# A nanobody against beta-lactamase HcpA

Target, beta-lactamase HcpA from Morganellaceae: MYYDGKGVKQDYHQAFQWFTKAADKGDATAQGLLGFMYDNGEGVRQNKPLAKKWFGKSCDNGEQAGCTMYKRLNESGY

Starting nanobody (VHH): EVQLLESGGGEVQPGGSLRLSCAASGFTINNDLSSWYRQAPGKQREWVSVIGLFGNTYYAESVKGRFTISRDNAKNTLYLQMSSLRAEDTAVYYCVRKLFLSRRNIFSRETYWGQGTLVTVKP

The predicted pose of the binder on its target:
């Protein structure tokens, strides 16, 4: 894997911190990425409701993938 | 200088398969979001697929189950394996790499697009 950081946990945490700060500032791509991370538990504990919230913000800020994933989670009952 | 070069497009019959490649040069990426987008003539560009930082893959509903995104880190290359192609898949396909950068007090995103490769599915 390109990020094969299984032995380097702090690199994943740093990436998460970067994305969280950008997402808080309204970056739609970072918001969508946080959505993906929470949807599958990538570097964080899985949390589908929180993933849906981040995808919704990403969608509102113009990222088509966020709109698609928000709808998918909403239709799945989250 | 970052450059993305797509290849593998062409004409194919319905039900056929193609593999698109996107070779990257001029950078080493540790923190990127790798995606494919497509644009049919006269249509808006639409998201097709993304592979995340940890290798999880996601697909638009219209291609799910037919397309597979993958990445070869040794060759710095992104792939889209397309199967069961349909006329509505005809489009220019774009490789997109989104890099997240952190500088003091400022977080930014750099987005790079390839030139596109045409896929034509004939009746």
């Amino acid at each position: 894997m390109y990020y094969d950081g299984k032995g380097v946990k702090q690199d994943y945490h740093q990436a998460f911190q970067w994305f969280t700060k950008a997402a808080d500032k309204g970056d739609a791509t970072a918001q969508g990425l946080l959505g993906f991370m929470y949807d599958n538990g990538e570097g964080v504990r899985q949390n589908k409701p929180l993933a849906k919230k981040w995808f919704g913000k990403s969608c509102d800020n113009g990222e088509q993938a966020g709109c698609t994933m928000y709808k998918r989670l909403n239709e799945s009952g989250y | 200088e970052v450059q993305l070069l797509e290849s593998g497009g062409g004409e194919v019959q319905p039900g056929g398969s193609l593999r698109l490649s996107c070779a990257a040069s001029g950078f080493t990426i540790n923190n990127d979001l790798s995606s494919w987008y497509r644009q049919a003539p006269g249509k808006q560009r639409e998201w097709v697929s993304v592979i995340g930082l940890f290798g999880n893959t996601y697909y638009a509903e219209s291609v799910k189950g037919r397309f597979t995104i993958s990445r070869d880190n040794a060759k710095n290359t992104l792939y889209l394996q397309m199967s069961s192609l349909r006329a509505e898949d005809t489009a220019v396909y774009y490789c997109v790499r989104k890099l997240f950068l952190s500088r003091r007090n400022i977080f930014s995103r750099e987005t790079y697009w390839g030139q596109g490769t045409l896929v034509t599915v004939k009746p």

The site was mostly helical. In the starting model, the binder's CDR3 lay over target Trp18, Phe19, Ala22 and Thr29, while CDR2 covered target Phe36, Met37, Asn40 and Glu42. The framework met the target between Glu63 and Arg72. Numbering is sequential along each chain and follows no antibody scheme.

All structures and binding outcomes here were estimated by computation, and none was measured. A script made each candidate by editing the parent, meaning the best design up to that point.

## The aromatic contacts and their neighbours

Phe100Gln lowered predicted binding relative to the starting design. In the parent, this CDR3 ring rested against target Phe19, Thr29, Ala30 and Leu33. The candidate could not be placed reliably, so its contacts were unknown, but a polar amide was probably a poor substitute on such a hydrophobic patch.

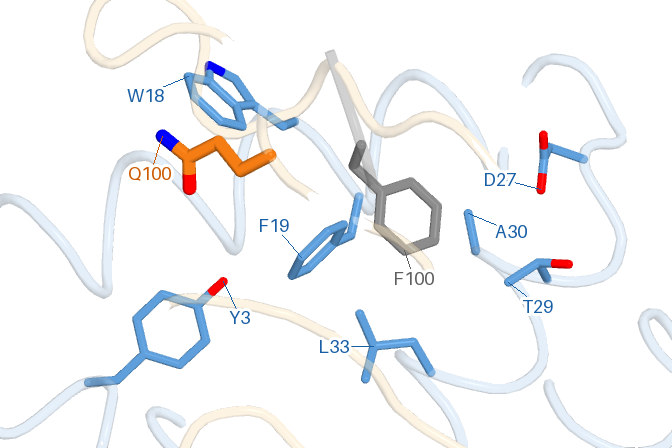
Phe100Gln laid onto the parent's pose, with the old side chain gray, the new one orange and target residues, including Phe19, Thr29, Ala30 and Leu33, blue. Dashes in these pictures mark polar contacts in a single prediction; the text goes by what most predictions agree on, which may be fewer bonds.

Once Thr28Phe+Ile29Phe+Tyr58Leu was introduced, the nanobody became a far weaker binder in the prediction, with no dependable pose. Neither CDR1 residue had made steady contact, whereas Tyr58 in CDR2 had lain against target Phe36, Asn40 and Met69 and hydrogen-bonded to Asn40. Leucine lacks both the ring and the hydroxyl, which could explain the loss, although the two new phenylalanines might also have distorted CDR1.

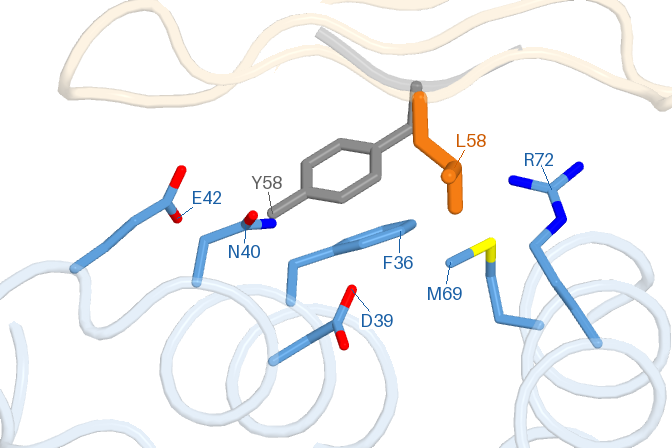
Tyr58Leu laid onto the parent's pose, near target Phe36, Asp39, Asn40 and Met69.

The Asn56Ser candidate was predicted to bind more strongly than the parent, and it became the new parent. The smaller CDR2 side chain kept the hydrogen bond to target Glu42 but no longer packed against it. Elsewhere, binder Tyr58 gained a hydrogen bond to target Asp39, and binder Phe100 lost contact with target Ala30. Serine may have let CDR2 settle better against this polar part of the site.

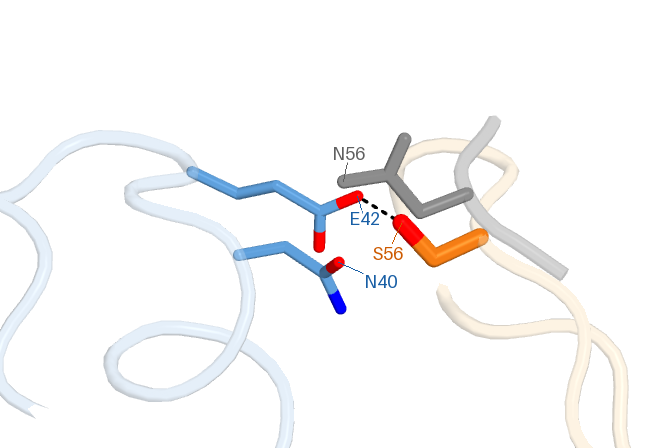
Asn56Ser beside target Asn40 and Glu42.

For the binder's Leu33Ala edit, computed affinity fell sharply relative to the parent. This CDR1 leucine had only grazed target Thr29, and the candidate's placement was uncertain. The contacts did not explain so large a loss; perhaps the leucine supported the neighbouring binder loops.

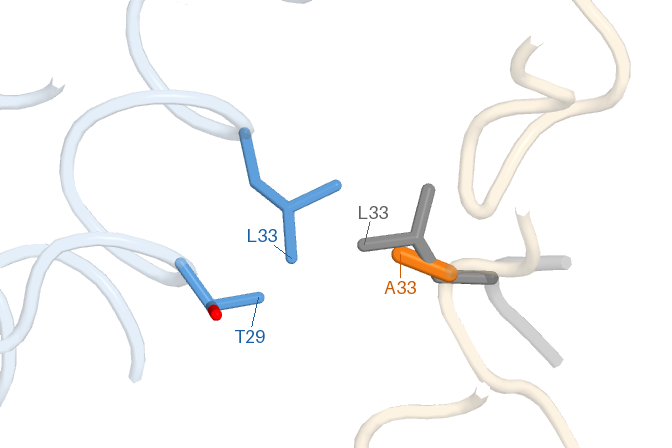
Binder Leu33Ala beside target Thr29 and Leu33.

Against the target, Asn31Lys+Phe54Gly+Phe100Val made for a much worse predicted binder that could not be positioned with confidence. In the parent, Asn31 had touched target Tyr2, Phe54 had packed against target Tyr12, Met37 and Glu42, and Phe100 had met target Phe19. Removing two rings probably cost much of the packing, but this candidate could not separate the three edits.

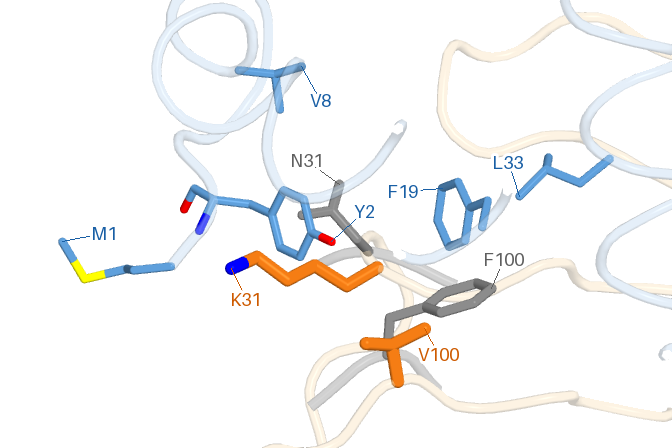
Asn31Lys and Phe100Val laid onto the parent's pose, near target Tyr2, Phe19 and Leu33.

Here Phe54Gly alone greatly lowered predicted binding and left the pose unresolved. Glycine offered no side chain to replace the CDR2 ring against target Tyr12, Met37 and Glu42, and it may also have loosened the loop. On this parent, that edit was enough for a large loss.

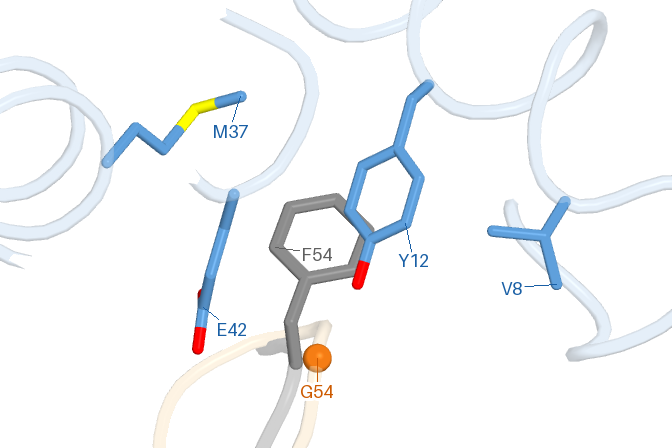
Phe54Gly with target Val8, Tyr12, Met37 and Glu42.

With Val50Phe+Tyr58Ile+Phe107Met introduced, the modelled nanobody became a far weaker binder, and its new contacts could not be trusted. Binder Val50 and Tyr58 had shared target Phe36, with the tyrosine also hydrogen-bonding to target Asp39 and Asn40. In CDR3, Phe107 had covered target Trp18 and Phe19. Crowding at position 50, lost hydrogen bonds and lost aromatic packing were all plausible causes.

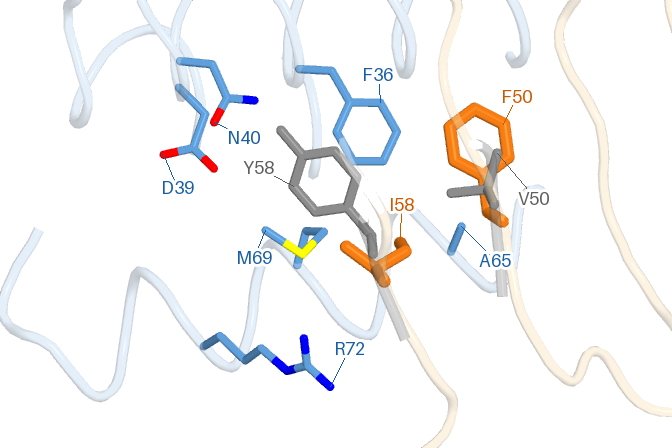
Tyr58Ile and Val50Phe near target Phe36, Asp39, Asn40 and Met69.

The Phe54Ser candidate was predicted to bind much less strongly than the parent and yielded no reliable pose. Like glycine, the small polar serine apparently could not supply the packing against target Tyr12, Met37 and Glu42 on which this parent relied.

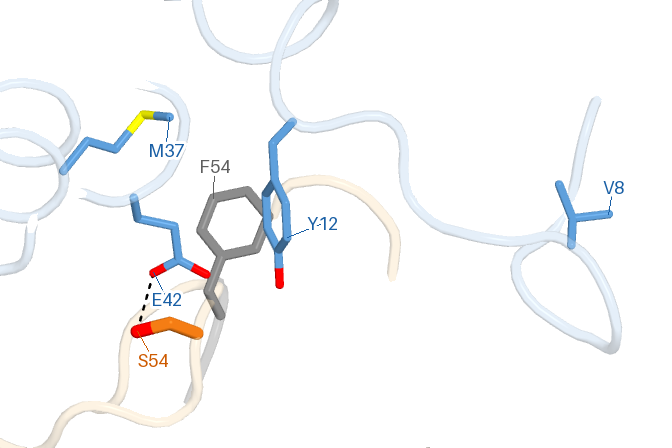
Phe54Ser with target Val8, Tyr12, Met37 and Glu42.

## The rim of the site and the surface around target Phe36

For Ser102Asp, predicted affinity stayed about level, and the edit was not kept. The CDR3 serine had only brushed target Met1, and the aspartate found no steady partner. The pose shifted and brought binder Leu33 against target Leu33, but the added charge seemed too peripheral to matter.

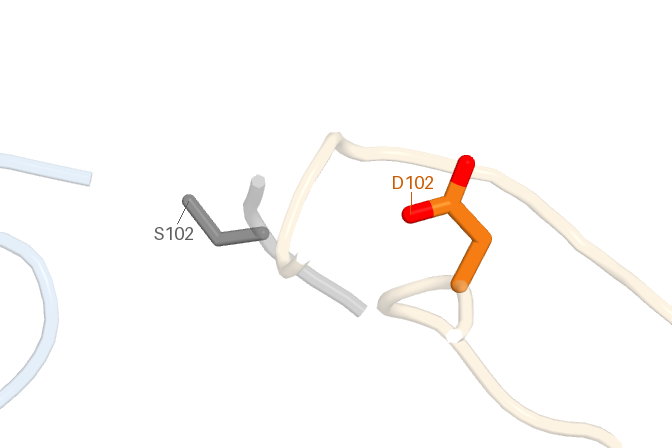
Ser102Asp with the parent laid onto the new pose and no target residue near enough to draw.

Gly52Thr made for a better predicted binder and was carried forward. The glycine had made no steady contact, whereas threonine packed against target Phe36, joining binder Val50 and Tyr58 around that ring. The short, branched side chain probably filled unused space and may also have stiffened CDR2.

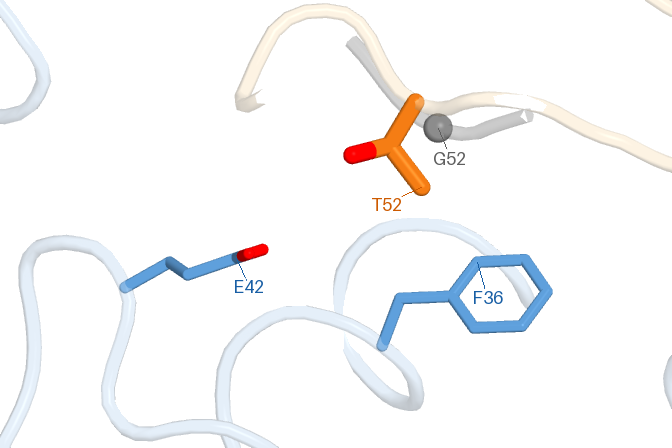
Gly52Thr beside target Phe36 and Glu42.

Here Phe54Gly, repeated on the parent containing Thr52, kept predicted binding roughly steady and was not adopted. The ring's packing against target Tyr12, Met37 and Glu42 gave way to a backbone hydrogen bond to Tyr12. The same edit had been very costly on a parent that differed only at position 52, suggesting that threonine anchored CDR2 well enough to make the ring less important.

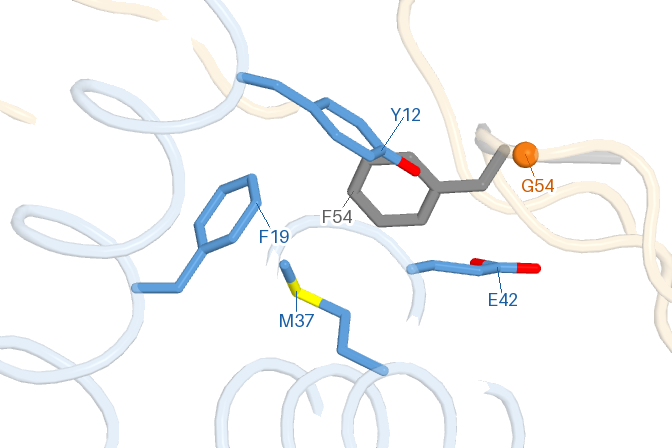
Phe54Gly with target Tyr12, Phe19, Met37 and Glu42.

Once Asn31Lys was introduced, the nanobody was predicted to be neither appreciably tighter nor weaker, so the parent stayed. The CDR1 asparagine had lightly touched target Tyr3 and Asp4, while lysine lay against target Asp11 and formed a salt bridge with it. A charge pair at the rim may have gained little over the same groups' interactions with water.

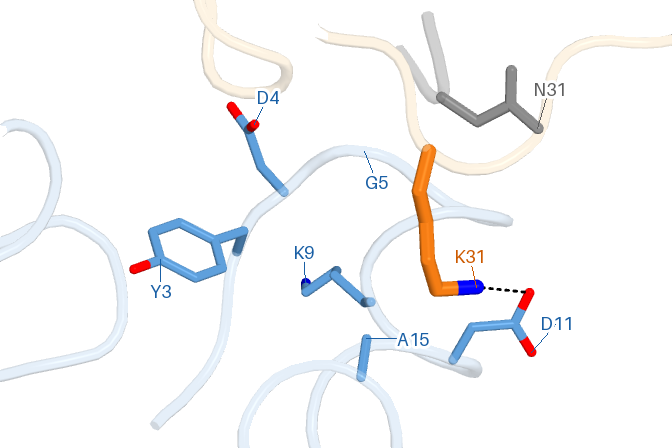
Asn31Lys near target Tyr3, Asp4 and Asp11.

## The loops along the target's Thr29 to Glu42 stretch

The Asn31Lys+Leu101Ser+Arg109Phe candidate bound more strongly than the parent in the prediction, and all three edits were carried forward. In CDR3, Arg109 had formed a salt bridge with target Asp27 and leaned on target Thr29. Phenylalanine instead spread across target Phe19, Thr29, Ala30 and Leu33, with a backbone hydrogen bond to Asp27. Binder Phe107 gained contact with target Lys21, while binder Phe100 gave up target Leu33.

Neither Lys31 nor Ser101 of the binder made steady contact, and Asn31Lys alone had changed little. Fuller coverage of the hydrophobic patch by Phe109 was therefore the likeliest explanation, although that edit was never isolated and Leu101Ser could have affected the loop's shape.

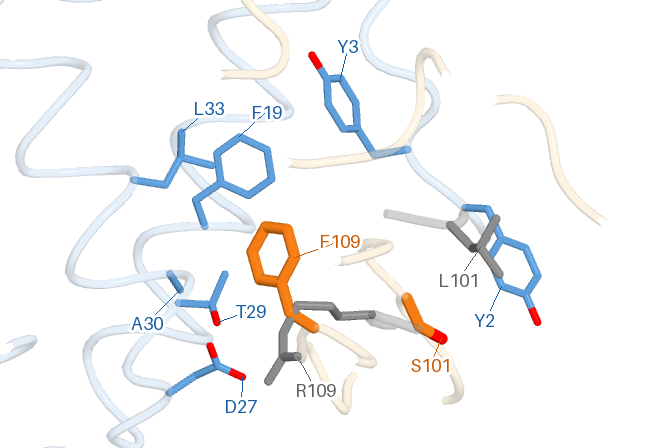
Arg109Phe and Leu101Ser near target Phe19, Asp27, Thr29, Ala30 and Leu33.

For Leu33Phe+Phe54Gly+Leu99Ala, expected affinity fell relative to the new parent. Binder Phe33 reached target Phe19, Leu33 and Met37, Gly54 made only a backbone hydrogen bond to target Glu42, and position 99 remained without steady contact. The pose shifted, adding hydrogen bonds from binder Tyr37 and Thr52 to target Glu63 and Glu42, respectively. However, framework Arg45 lost its backbone hydrogen bond to target Gln64, framework Trp47 stopped packing there, and binder Phe107 left target Ala22. The new contacts apparently did not repay these losses.

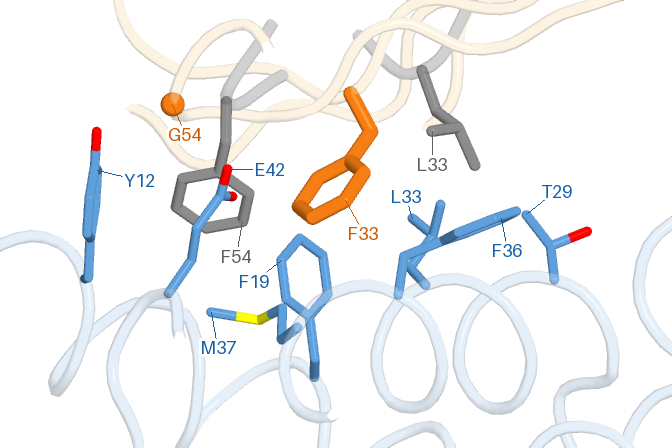
Binder Phe54Gly and Leu33Phe near target Tyr12, Phe19, Leu33, Met37 and Glu42.

Against the target, Asn30Ser+Leu33Phe+Lys98Ser made for a worse predicted binder. Lys98 in CDR3 had packed against and hydrogen-bonded to target Thr29 while forming a salt bridge with target Glu63; serine merely skimmed target Thr29 and Leu33. Binder Phe33 met target Leu33 and Met37, and position 30 had no steady contact either way. The pose again shifted, with the same gains and the same losses at target Gln64, and binder Phe54 came off target Met37. Either the missing lysine or the bulkier residue 33 could have been responsible.

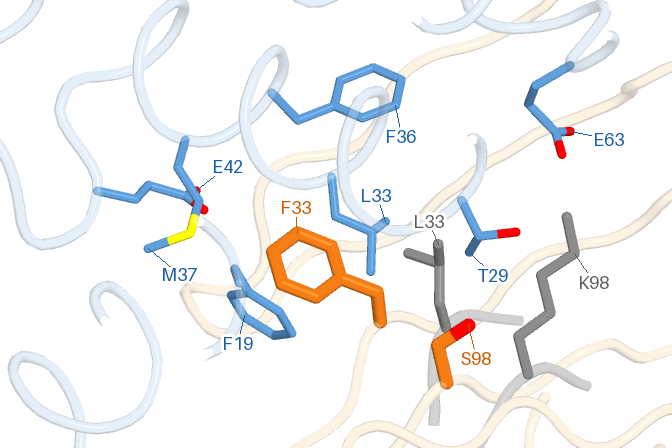
Binder Leu33Phe and Lys98Ser near target Thr29, Leu33, Met37 and Glu63.

Here Thr52Gly+Ser56Gly+Ser108Arg lowered predicted binding steeply, leaving no trustworthy pose. The edits removed binder Thr52, which had sat on target Phe36, and binder Ser56, which had hydrogen-bonded to target Asn40 and Glu42. They also put a long, charged side chain where CDR3 had only glanced off target Ala22 and Asp27. Two glycines probably left CDR2 looser and poorly anchored, though the arginine's share was unknown.

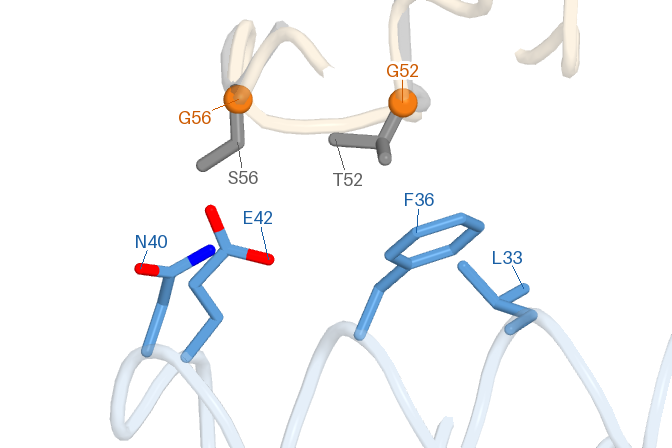
Thr52Gly and Ser56Gly laid onto the parent's pose, near target Phe36, Asn40 and Glu42.

Once Leu33Phe+Phe54Gly+Phe100Val was introduced, the nanobody became a weaker predicted binder. Binder Phe33 packed against target Leu33 and Phe36, while the binder's Gly54 backbone and Thr52 hydrogen-bonded to target Glu42. In CDR3, Val100 kept target Phe19 but lost target Trp18, Phe107 left target Ala22, and Phe109 lost its backbone hydrogen bond to target Asp27. Reduced CDR3 contact may have contributed, but so may Leu33Phe, which appeared only in weaker candidates and was never tried alone.

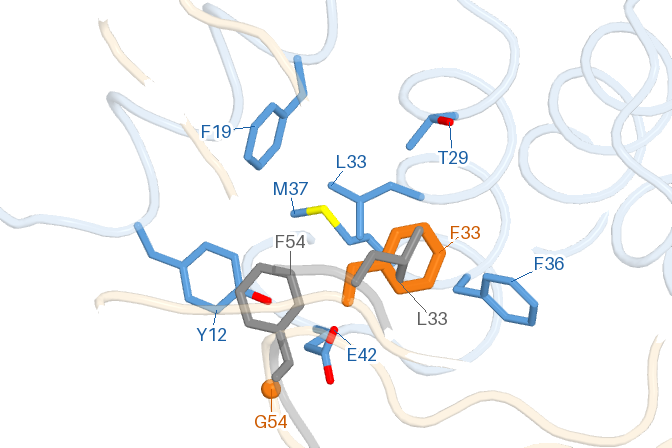
Binder Phe54Gly and Leu33Phe near target Tyr12, Leu33, Phe36 and Glu42.

## The whole interface

The best design carried Asn31Lys+Gly52Thr+Asn56Ser+Leu101Ser+Arg109Phe. It was predicted to bind far better than the starting nanobody, and its interface was modelled with confidence.

Final sequence: EVQLLESGGGEVQPGGSLRLSCAASGFTINKDLSSWYRQAPGKQREWVSVITLFGSTYYAESVKGRFTISRDNAKNTLYLQMSSLRAEDTAVYYCVRKLFSSRRNIFSFETYWGQGTLVTVKP

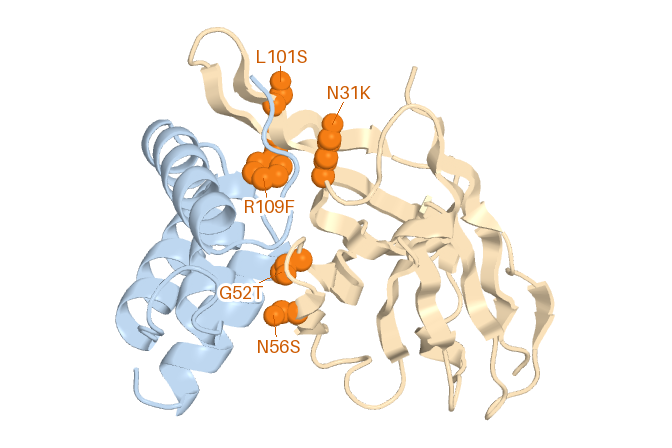
The final complex, with the target pale blue, the binder pale orange and the side chains that differ from the start as orange spheres.

The predictions favored aromatic CDR3 side chains at binder positions 100, 107 and 109, covering the target's hydrophobic surface around Trp18, Phe19, Ala22 and Leu33. Only position 100 was tested alone. Beside them, the binder's long, positive Lys98 linked target Thr29 and Glu63. The unedited framework completed the interface, with Arg45 and Trp47 at target Gln64 and binder Glu61 paired with target Arg72.

In CDR2, the predictions favored compact Val50 and Thr52 around target Phe36, a small hydrogen-bonding serine at 56, and a tyrosine at 58 that could both pack and reach target Asp39 and Asn40. Binder Leu53 and Phe54 added hydrophobic contact, and the ring at 54 was dispensable only with Thr52 present.

The predictions argued against a polar replacement for binder Phe100 and against shrinking binder Leu33. Combinations that enlarged binder residue 33 or 50, made 58 aliphatic, shortened 98 or put glycines at 52 and 56 also fared poorly. Adding a charge at peripheral binder position 31 or 102 offered no clear predicted benefit on its own.